# Fucose-Specific Lectin and a Minibinder: One Replacement at a Time

The target is a fucose-specific lectin from Orbiliaceae; the sequence shown may be one domain of it.

Target sequence: MPYKFACLSSGTNLKFFKADPSNGNLYEQLNFNAQAGFGTGAPGTPIAACGLPNTTGSWNEYHVYYLNTSGVLQERYWTPTGGWTTGTINSLNYVLQASTSLTAAIWTTSSGSLQIRVYGTNTSGNIAEIAWGVSSGWILNRTVG

Starting binder, the first parent sequence: VNKLKLLKDVESEEFEDEHLKMMMEYAKKEGGTMTRKQAKINFDARSKEEKKEAFRALIKELQ

Computed backbone of the complex, before any changes:
Amino acid sequence: MPYKFACLSSGTNLKFFKADPSNGNLYEQLNFNAQAGFGTGAPGTPIAACGLPNTTGSWNEYHVYYLNTSGVLQERYWTPTGGWTTGTINSLNYVLQASTSLTAAIWTTSSGSLQIRVYGTNTSGNIAEIAWGVSSGWILNRTVG
Amino acid sequence: VNKLKLLKDVESEEFEDEHLKMMMEYAKKEGGTMTRKQAKINFDARSKEEKKEAFRALIKELQ
């Protein structure tokens, strides 16, 4: 069973995340010889990541999305001051198909407000957009298709 | 209701009630969904300063 994985870059600084298909354990690859666990999803879970680089070749934050054993969208995210933290989205019960692809994007608006979009296939077979913004937190938006 | 006045007491029941209603209104405006329970989960996860920032953003978005 193949690992699922996601990659981010900030200049020459790469982040590589993977999910062990046998047990759903999530790992950050530290180098070719070392990894650190940061969470657990369903066995075979898809995984997506997005991140905001800082100005010193590291990260202001990065976010990892995956599914739990009930197909509910999960987040673990990282900041330099807080380390790995469980996202509020884990409590919102956004159910996706177990076989979904996942993708995510993050940016800040011109006024500095954080925006995140997460996409996956819902149980009706449509592409759901799940959006973060400062105004309301996480919202389940209209489908993309 | 004077929404700017509510920012002076973000721990009040009135602030929370109005904030949750505005969150749900904004979600509907964006073509999405947010139940009051989901709005409460988002609201409770925020610090006092984050609640103020969010409330100001909602005022701007719903005007």

Every structure and binding effect described here is inferred by computation, not observed in an experiment.

## Round 1: Asn42Ala

Asn42 sits on the binder's third helix. It packs against the target's Gly137, and its side chain hydrogen-bonds to the backbone of the target's Trp138. Can Asn42Ala be regarded as beneficial for engagement of the target?

Prediction: No, it is strongly detrimental. With Ala42 the model no longer settles on a believable placement of the binder. Alanine's short, nonpolar side chain cannot form the hydrogen bond to Trp138, which probably explains much of the loss. The parent sequence keeps Asn42.

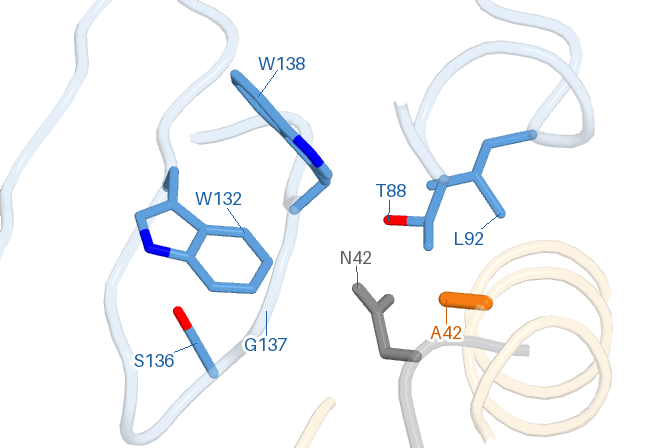
Close-up of Asn42Ala, with the old side chain in gray, the new one in orange and the target's Thr88, Leu92, Trp132, Ser136, Gly137 and Trp138 in blue. Only one of the repeated predictions is pictured each time, with dashes for its possible hydrogen bonds; the discussion ignores those that don't recur across predictions.

## Round 2: Asn42Gln

The same asparagine, with its contacts to the target's Gly137 and Trp138, now gives way to a longer side chain with the same amide group. Does Asn42Gln leave the binding affinity of the binder intact?

Prediction: No, affinity actually increases. Gln42 keeps the hydrogen bond to the backbone of Trp138 and packs against the target's Leu92, Gly137 and Trp138. Some contacts elsewhere disappear: Met23's backbone hydrogen bond to Ser136, Tyr26's packing on Ser135 and Ala45's packing on Thr88. The likely gain is extra reach without loss of polarity. Gln42 enters the parent sequence.

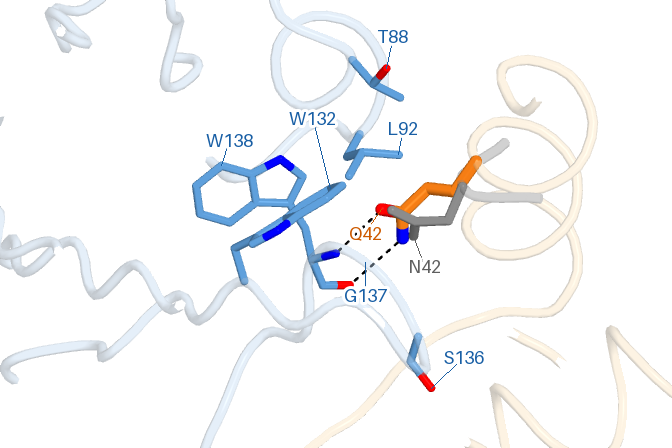
Close-up of Asn42Gln beside the target's Thr88, Leu92, Trp132, Ser136, Gly137 and Trp138.

## Round 3: Ala27Arg

Ala27, on the binder's second helix, packs against the target's Ile139. If Ala27Arg went into the binder, would the complex with the target be more or less stable?

Prediction: Much less stable. No trustworthy arrangement of the two proteins emerges, so no new contacts can be described. A long, charged side chain is probably a poor substitute for a small one beside isoleucine. Ala27 stays.

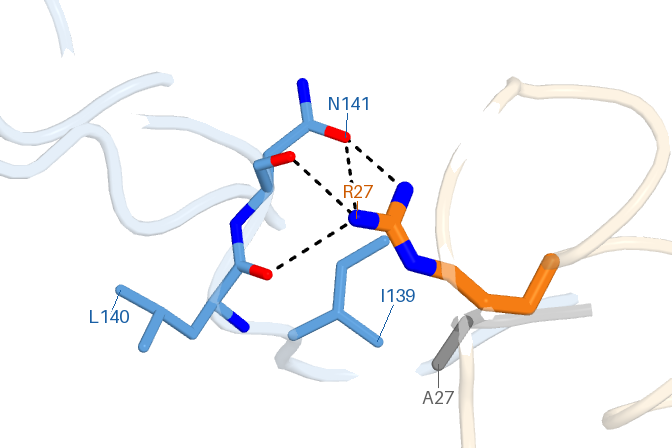
Close-up of Ala27Arg beside the target's Ile139, Leu140 and Asn141.

## Round 4: Met34Arg

Met34 lies in the loop after helix 2. In the parent sequence it makes only slight contact with the target's Ser136, Trp138 and Ile139. True or false: Met34Arg would cost the binder some of its binding to the target.

Prediction: True, and the loss is large. The modelled complex becomes too uncertain to read contacts for Arg34. Placing a positive charge near the nonpolar surfaces of Trp138 and Ile139 is a plausible cause. Met34 stays.

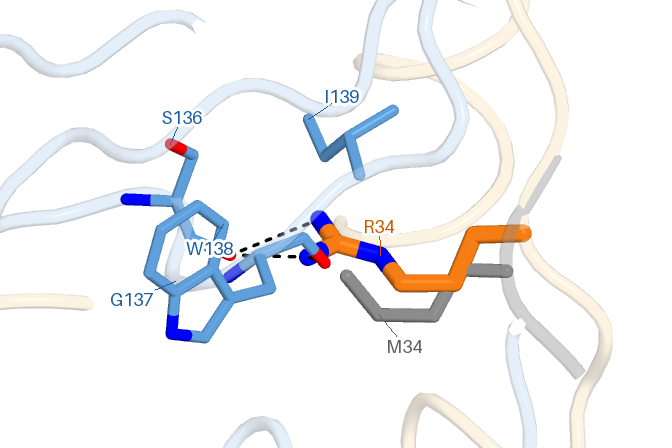
Close-up of Met34Arg beside the target's Ser136, Gly137, Trp138 and Ile139.

## Round 5: Gly32Asp

Gly32, in the same binder loop, has no side chain and lightly touches the target's Ile139, Leu140, Asn141 and Arg142. Can Gly32Asp be regarded as beneficial for engagement of the target?

Prediction: No, it is severely detrimental. The binder loses any well-defined position on the target. Although aspartate could in principle attract Arg142, the added side chain may simply need more room than this close approach allows. Gly32 stays.

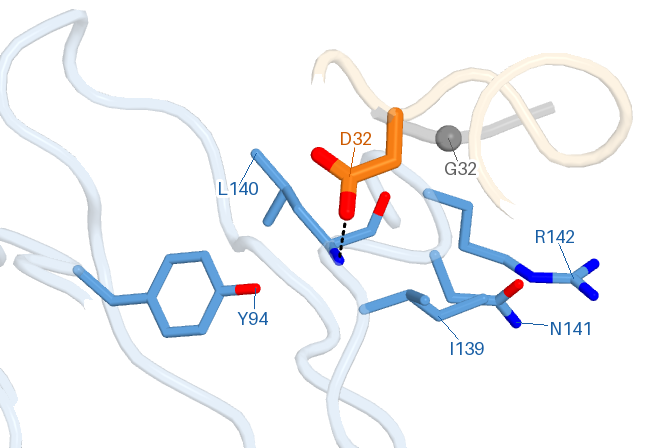
Close-up of Gly32Asp beside the target's Tyr94, Ile139, Leu140, Asn141 and Arg142.

## Round 6: Ala27Leu

Ala27, which packs against the target's Ile139, is now replaced by a larger side chain that is also nonpolar. Does Ala27Leu leave the binding affinity of the binder intact?

Prediction: No, affinity drops sharply. The model cannot place this variant reliably. Leucine matches isoleucine in polarity, so size is the likelier problem: the space beside Ile139 appears to suit only a small residue. Ala27 stays.

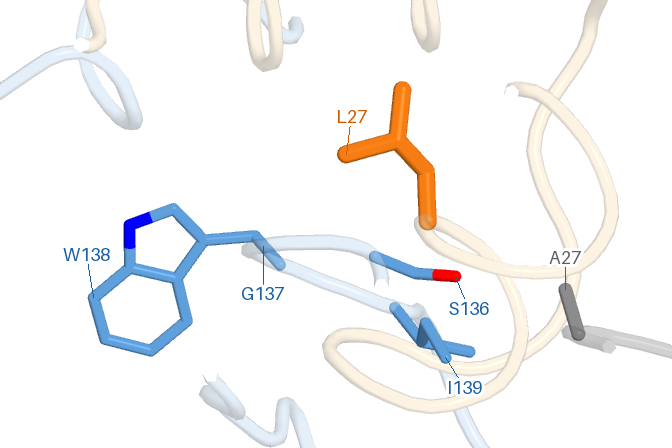
Close-up of Ala27Leu, laid onto the earlier design's pose, beside the target's Ser136, Gly137, Trp138 and Ile139.

## Round 7: Ile41Arg

Ile41, on the binder's third helix, packs against the target's Ser91 and Leu92. If Ile41Arg went into the binder, would the complex with the target be more or less stable?

Prediction: Far less stable. The predicted binding arrangement falls apart, leaving no contacts to assign to Arg41. Exchanging a nonpolar side chain for a charged one probably forfeits the favorable packing against Leu92. Ile41 stays.

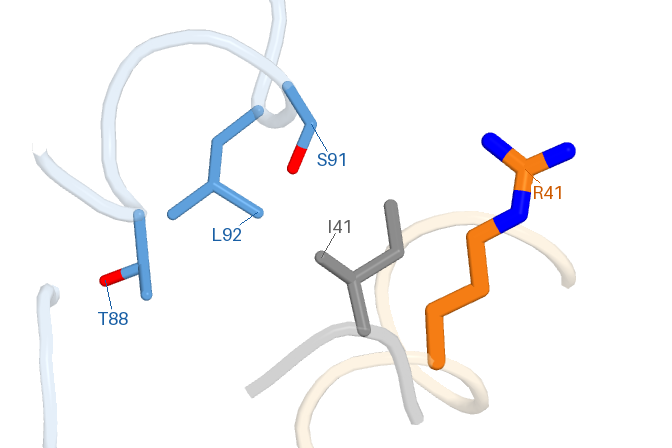
Close-up of Ile41Arg beside the target's Thr88, Ser91 and Leu92.

## Round 8: Ile41Val

The same isoleucine, packed against the target's Ser91 and Leu92, is now trimmed to a slightly smaller nonpolar residue. True or false: Ile41Val would cost the binder some of its binding to the target.

Prediction: True, some binding is lost. Val41 still packs against both Ser91 and Leu92, so the list of partners is unchanged. Valine's smaller side chain may cover less of the nonpolar surface. Ile41 stays.

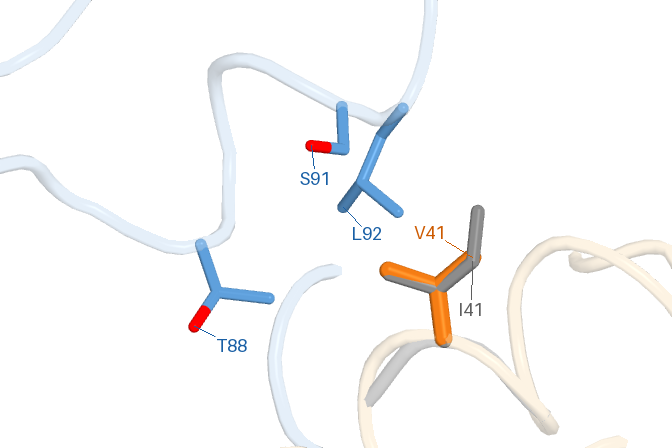
Close-up of Ile41Val beside the target's Thr88, Ser91 and Leu92.

## Round 9: Arg46His

Arg46 lies in the binder loop between helices 3 and 4. Its side chain hydrogen-bonds to the backbone of the target's Val134. Can Arg46His be regarded as beneficial for engagement of the target?

Prediction: No, it is highly detrimental. The computed complex offers no dependable position for His46. The earlier hydrogen bond can no longer be counted on, but the contacts alone do not explain so large a fall. Arg46 stays.

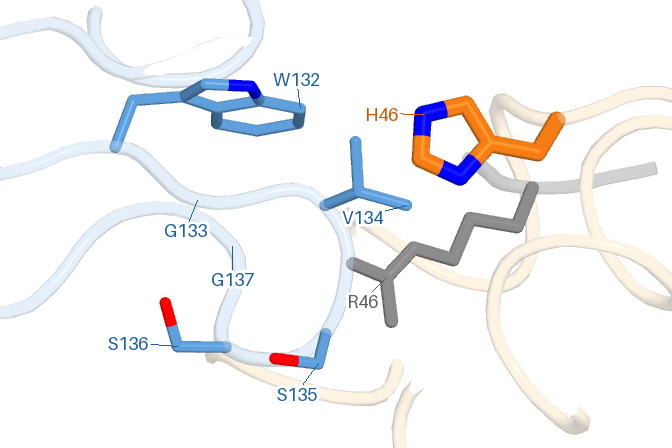
Close-up of Arg46His beside the target's Trp132, Gly133, Val134, Ser135, Ser136 and Gly137.

## Round 10: Ala57Leu

Ala57, on the binder's fourth helix, packs against the target's Ser135. Does Ala57Leu leave the binding affinity of the binder intact?

Prediction: No, affinity rises. Leu57 packs against Val134 as well as Ser135. Nearby, the binder's Arg46 gains a hydrogen bond to the backbone of Ser135, and Ala54 now packs against that serine. A larger nonpolar side chain that reaches Val134 is a likely source of the gain. Leu57 joins Gln42 in the parent sequence.

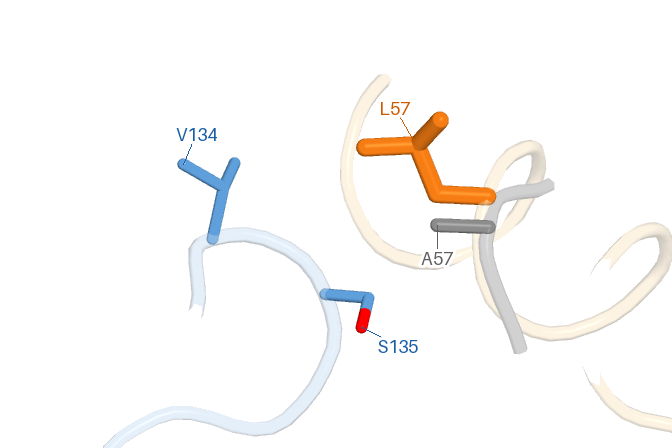
Close-up of Ala57Leu beside the target's Val134 and Ser135.

## Round 11: Glu61Ser

Glu61, further along the binder's fourth helix, makes only marginal contact with the target's Ser135. If Glu61Ser went into the binder, would the complex with the target be more or less stable?

Prediction: Much less stable. Ser61 has no lasting contact with the target. Loss of the negative charge may matter, but the original contact is too slight to account for the size of the effect. Glu61 stays.

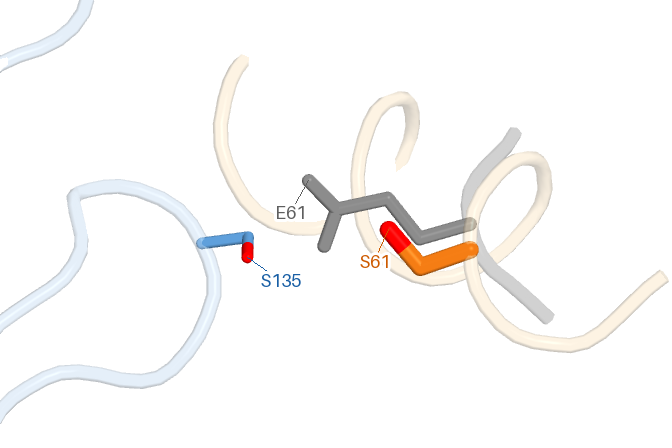
Close-up of Glu61Ser beside the target's Ser135.

## Round 12: Arg46Phe

In the current parent sequence, the side chain of Arg46 hydrogen-bonds to the backbone of the target's Val134 and Ser135. True or false: Arg46Phe would cost the binder some of its binding to the target.

Prediction: False; binding is retained at about the same level. Phe46 gives up both hydrogen bonds and only grazes the target's Trp132 and Gly137. Its aromatic, nonpolar character may offset the loss, though such light contacts leave this uncertain. With no clear gain, Arg46 stays.

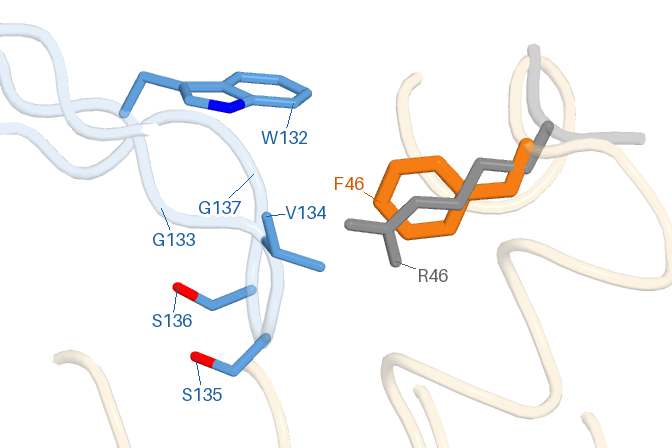
Close-up of Arg46Phe beside the target's Trp132, Gly133, Val134, Ser135, Ser136 and Gly137.

## Round 13: Glu61Asp

Glu61, which has little contact with the target's Ser135, is now replaced by a shorter acid. Can Glu61Asp be regarded as beneficial for engagement of the target?

Prediction: No, it is inconsequential. Asp61 forms a hydrogen bond with Ser135, yet the overall result hardly moves. Keeping the negative charge may be why the replacement is tolerated. Glu61 stays.

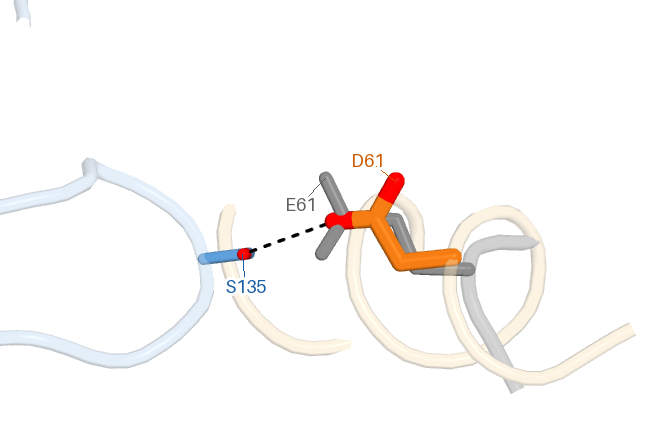
Close-up of Glu61Asp beside the target's Ser135.

## Round 14: Gly32Leu

Gly32, in its loop close to the target's Ile139, Leu140, Asn141 and Arg142, now receives a bulky nonpolar side chain. Does Gly32Leu leave the binding affinity of the binder intact?

Prediction: No, affinity falls steeply. The model finds no convincing way to seat the binder. Leucine's bulk is the probable obstacle where glycine adds none. Gly32 stays.

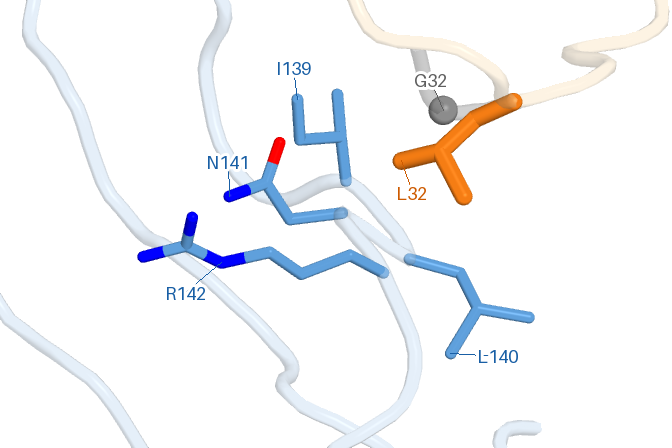
Close-up of Gly32Leu beside the target's Ile139, Leu140, Asn141 and Arg142.

## Round 15: Gln38Met

Gln38, on the binder's third helix, packs against the target's Leu92, and its side chain hydrogen-bonds to the backbone of that residue. If Gln38Met went into the binder, would the complex with the target be more or less stable?

Prediction: Less stable. Met38 packs against Leu140 instead, and the binder's Glu30 gains a salt bridge with the target's Arg142. These gains do not make up the difference, probably because methionine cannot replace glutamine's polar link to Leu92. Gln38 stays.

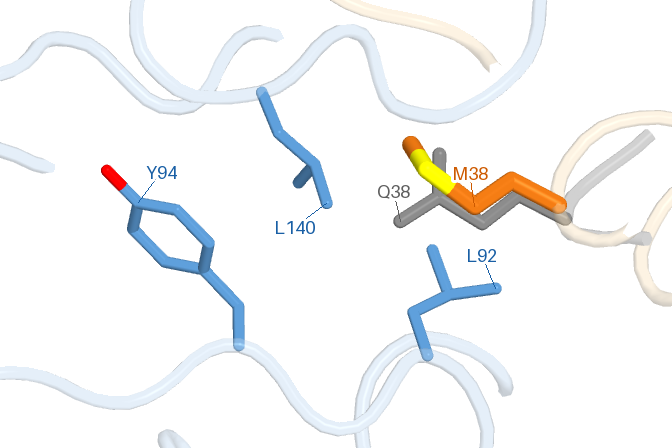
Close-up of Gln38Met beside the target's Leu92, Tyr94 and Leu140.

## Round 16: Gly32Ile

Gly32, lightly touching the target's Ile139 through Arg142, is now replaced by a branched nonpolar residue. True or false: Gly32Ile would cost the binder some of its binding to the target.

Prediction: True, much of the binding is lost. The position of the binder becomes unresolved. Added bulk is again the simplest likely reason. Gly32 stays.

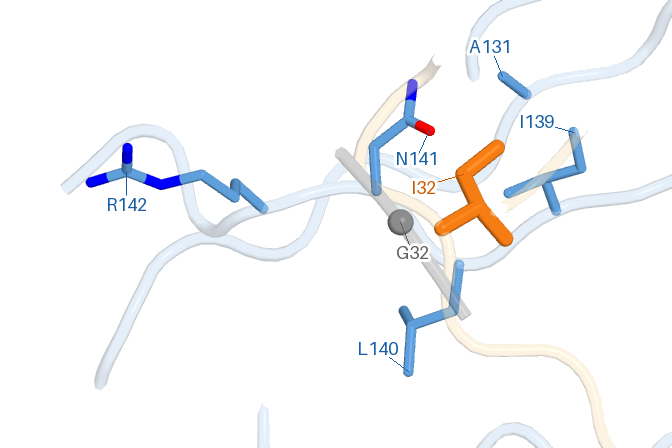
Close-up of Gly32Ile, laid onto the earlier design's pose, beside the target's Ala131, Ile139, Leu140, Asn141 and Arg142.

## Round 17: Ala27Asp

Ala27, still packed against the target's Ile139, is now exchanged for a negatively charged residue. Can Ala27Asp be regarded as beneficial for engagement of the target?

Prediction: No, it is profoundly detrimental. No reliable interface can be drawn for Asp27. A charged side chain, larger than alanine, is probably unwelcome against nonpolar Ile139. Ala27 stays.

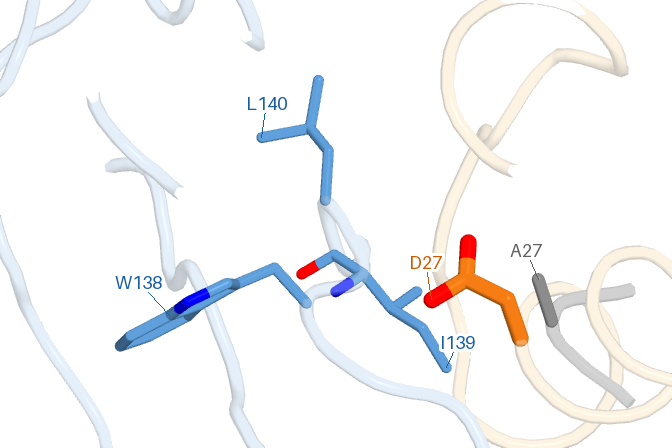
Close-up of Ala27Asp, laid onto the earlier design's pose, beside the target's Trp138, Ile139 and Leu140.

## Round 18: Glu61Arg

Glu61, at the edge of contact with the target's Ser135, now has its charge reversed. Does Glu61Arg leave the binding affinity of the binder intact?

Prediction: No, affinity drops heavily. The modelled complex loses its definition. A positive charge may be unfavorable here, although the faint original contact does not show why. Glu61 stays.

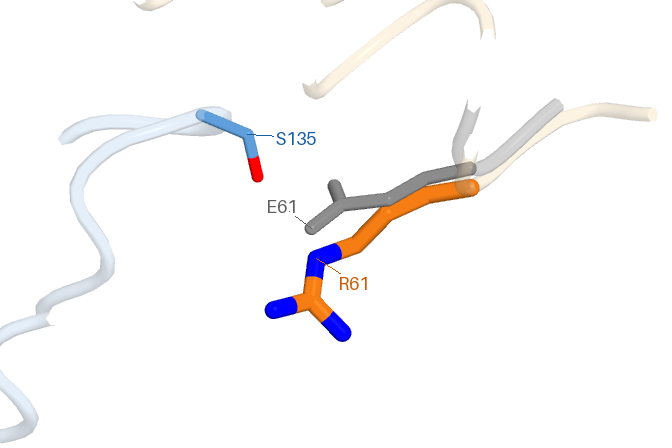
Close-up of Glu61Arg beside the target's Ser135.

## Round 19: Glu30Tyr

Glu30, near the end of the binder's second helix, has only a glancing contact with the target's Asn141. If Glu30Tyr went into the binder, would the complex with the target be more or less stable?

Prediction: More stable. Tyr30 hydrogen-bonds with the target's Arg117 and Glu129, packs against Glu129, Ala131, Ile139 and Arg142, and makes a backbone hydrogen bond to Arg142. Elsewhere, the side chain of Thr33 gains a hydrogen bond to the backbone of Leu140, and Met34 packs against Ile139. Tyrosine's mix of aromatic surface and polar hydroxyl likely suits this mixed patch. Tyr30 enters the parent sequence.

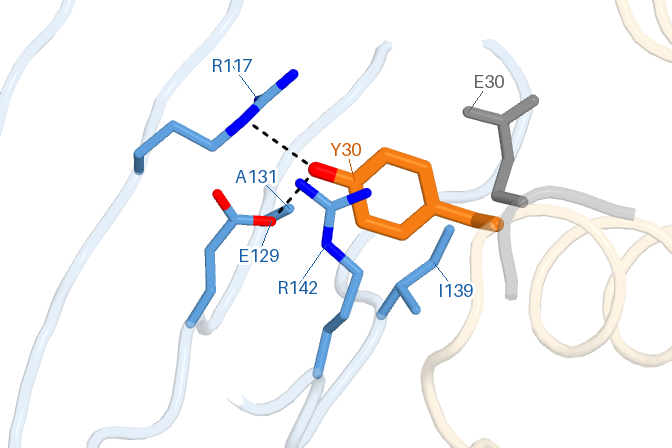
Close-up of Glu30Tyr beside the target's Arg117, Glu129, Ala131, Ile139 and Arg142.

## The Final Design

The best design overall carries Asn42Gln, Ala57Leu and Glu30Tyr, and is predicted to bind far better than the starting binder.

Final binder sequence: VNKLKLLKDVESEEFEDEHLKMMMEYAKKYGGTMTRKQAKIQFDARSKEEKKEAFRLLIKELQ

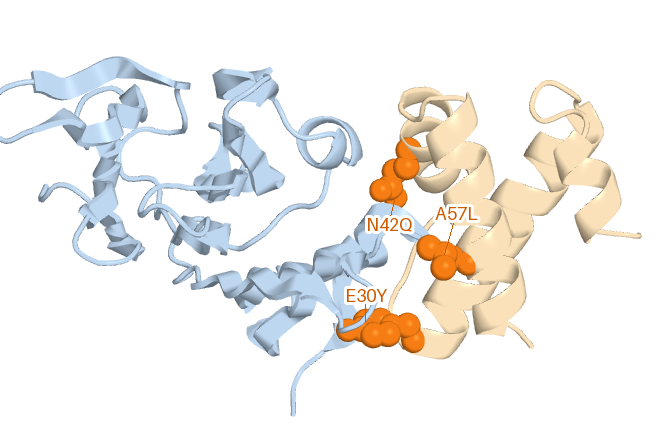
The whole final complex, with the target in pale blue, the binder in pale orange and the side chains that differ from the start as orange spheres.

## What This Target Wants from a Binder

The predictions favor a binder that combines nonpolar packing with well-placed polar groups. On helix 3, position 42 favors glutamine, long enough to pack on Leu92 and Trp138 while bonding to the latter's backbone; alanine is to be avoided. Position 38 also favors glutamine over methionine, and position 41 favors isoleucine, with valine weaker and arginine much worse.

Around the target's Ile139, position 27 favors alanine: larger or charged replacements all fare badly. Position 32 favors glycine, since every side chain tried there is heavily penalized. Position 34 favors methionine over arginine. Position 30 rewards tyrosine, which can both pack and hydrogen-bond.

On helix 4, position 57 favors leucine against Val134 and Ser135. Position 61 favors an acid, glutamate or aspartate, over serine or arginine, for reasons the contacts leave open. Position 46 is harder to read: arginine and phenylalanine perform alike, while histidine does poorly. Tyr26, Thr33 and Leu58 also touch the target in the final model, but no replacement tests them, so their importance remains an open question.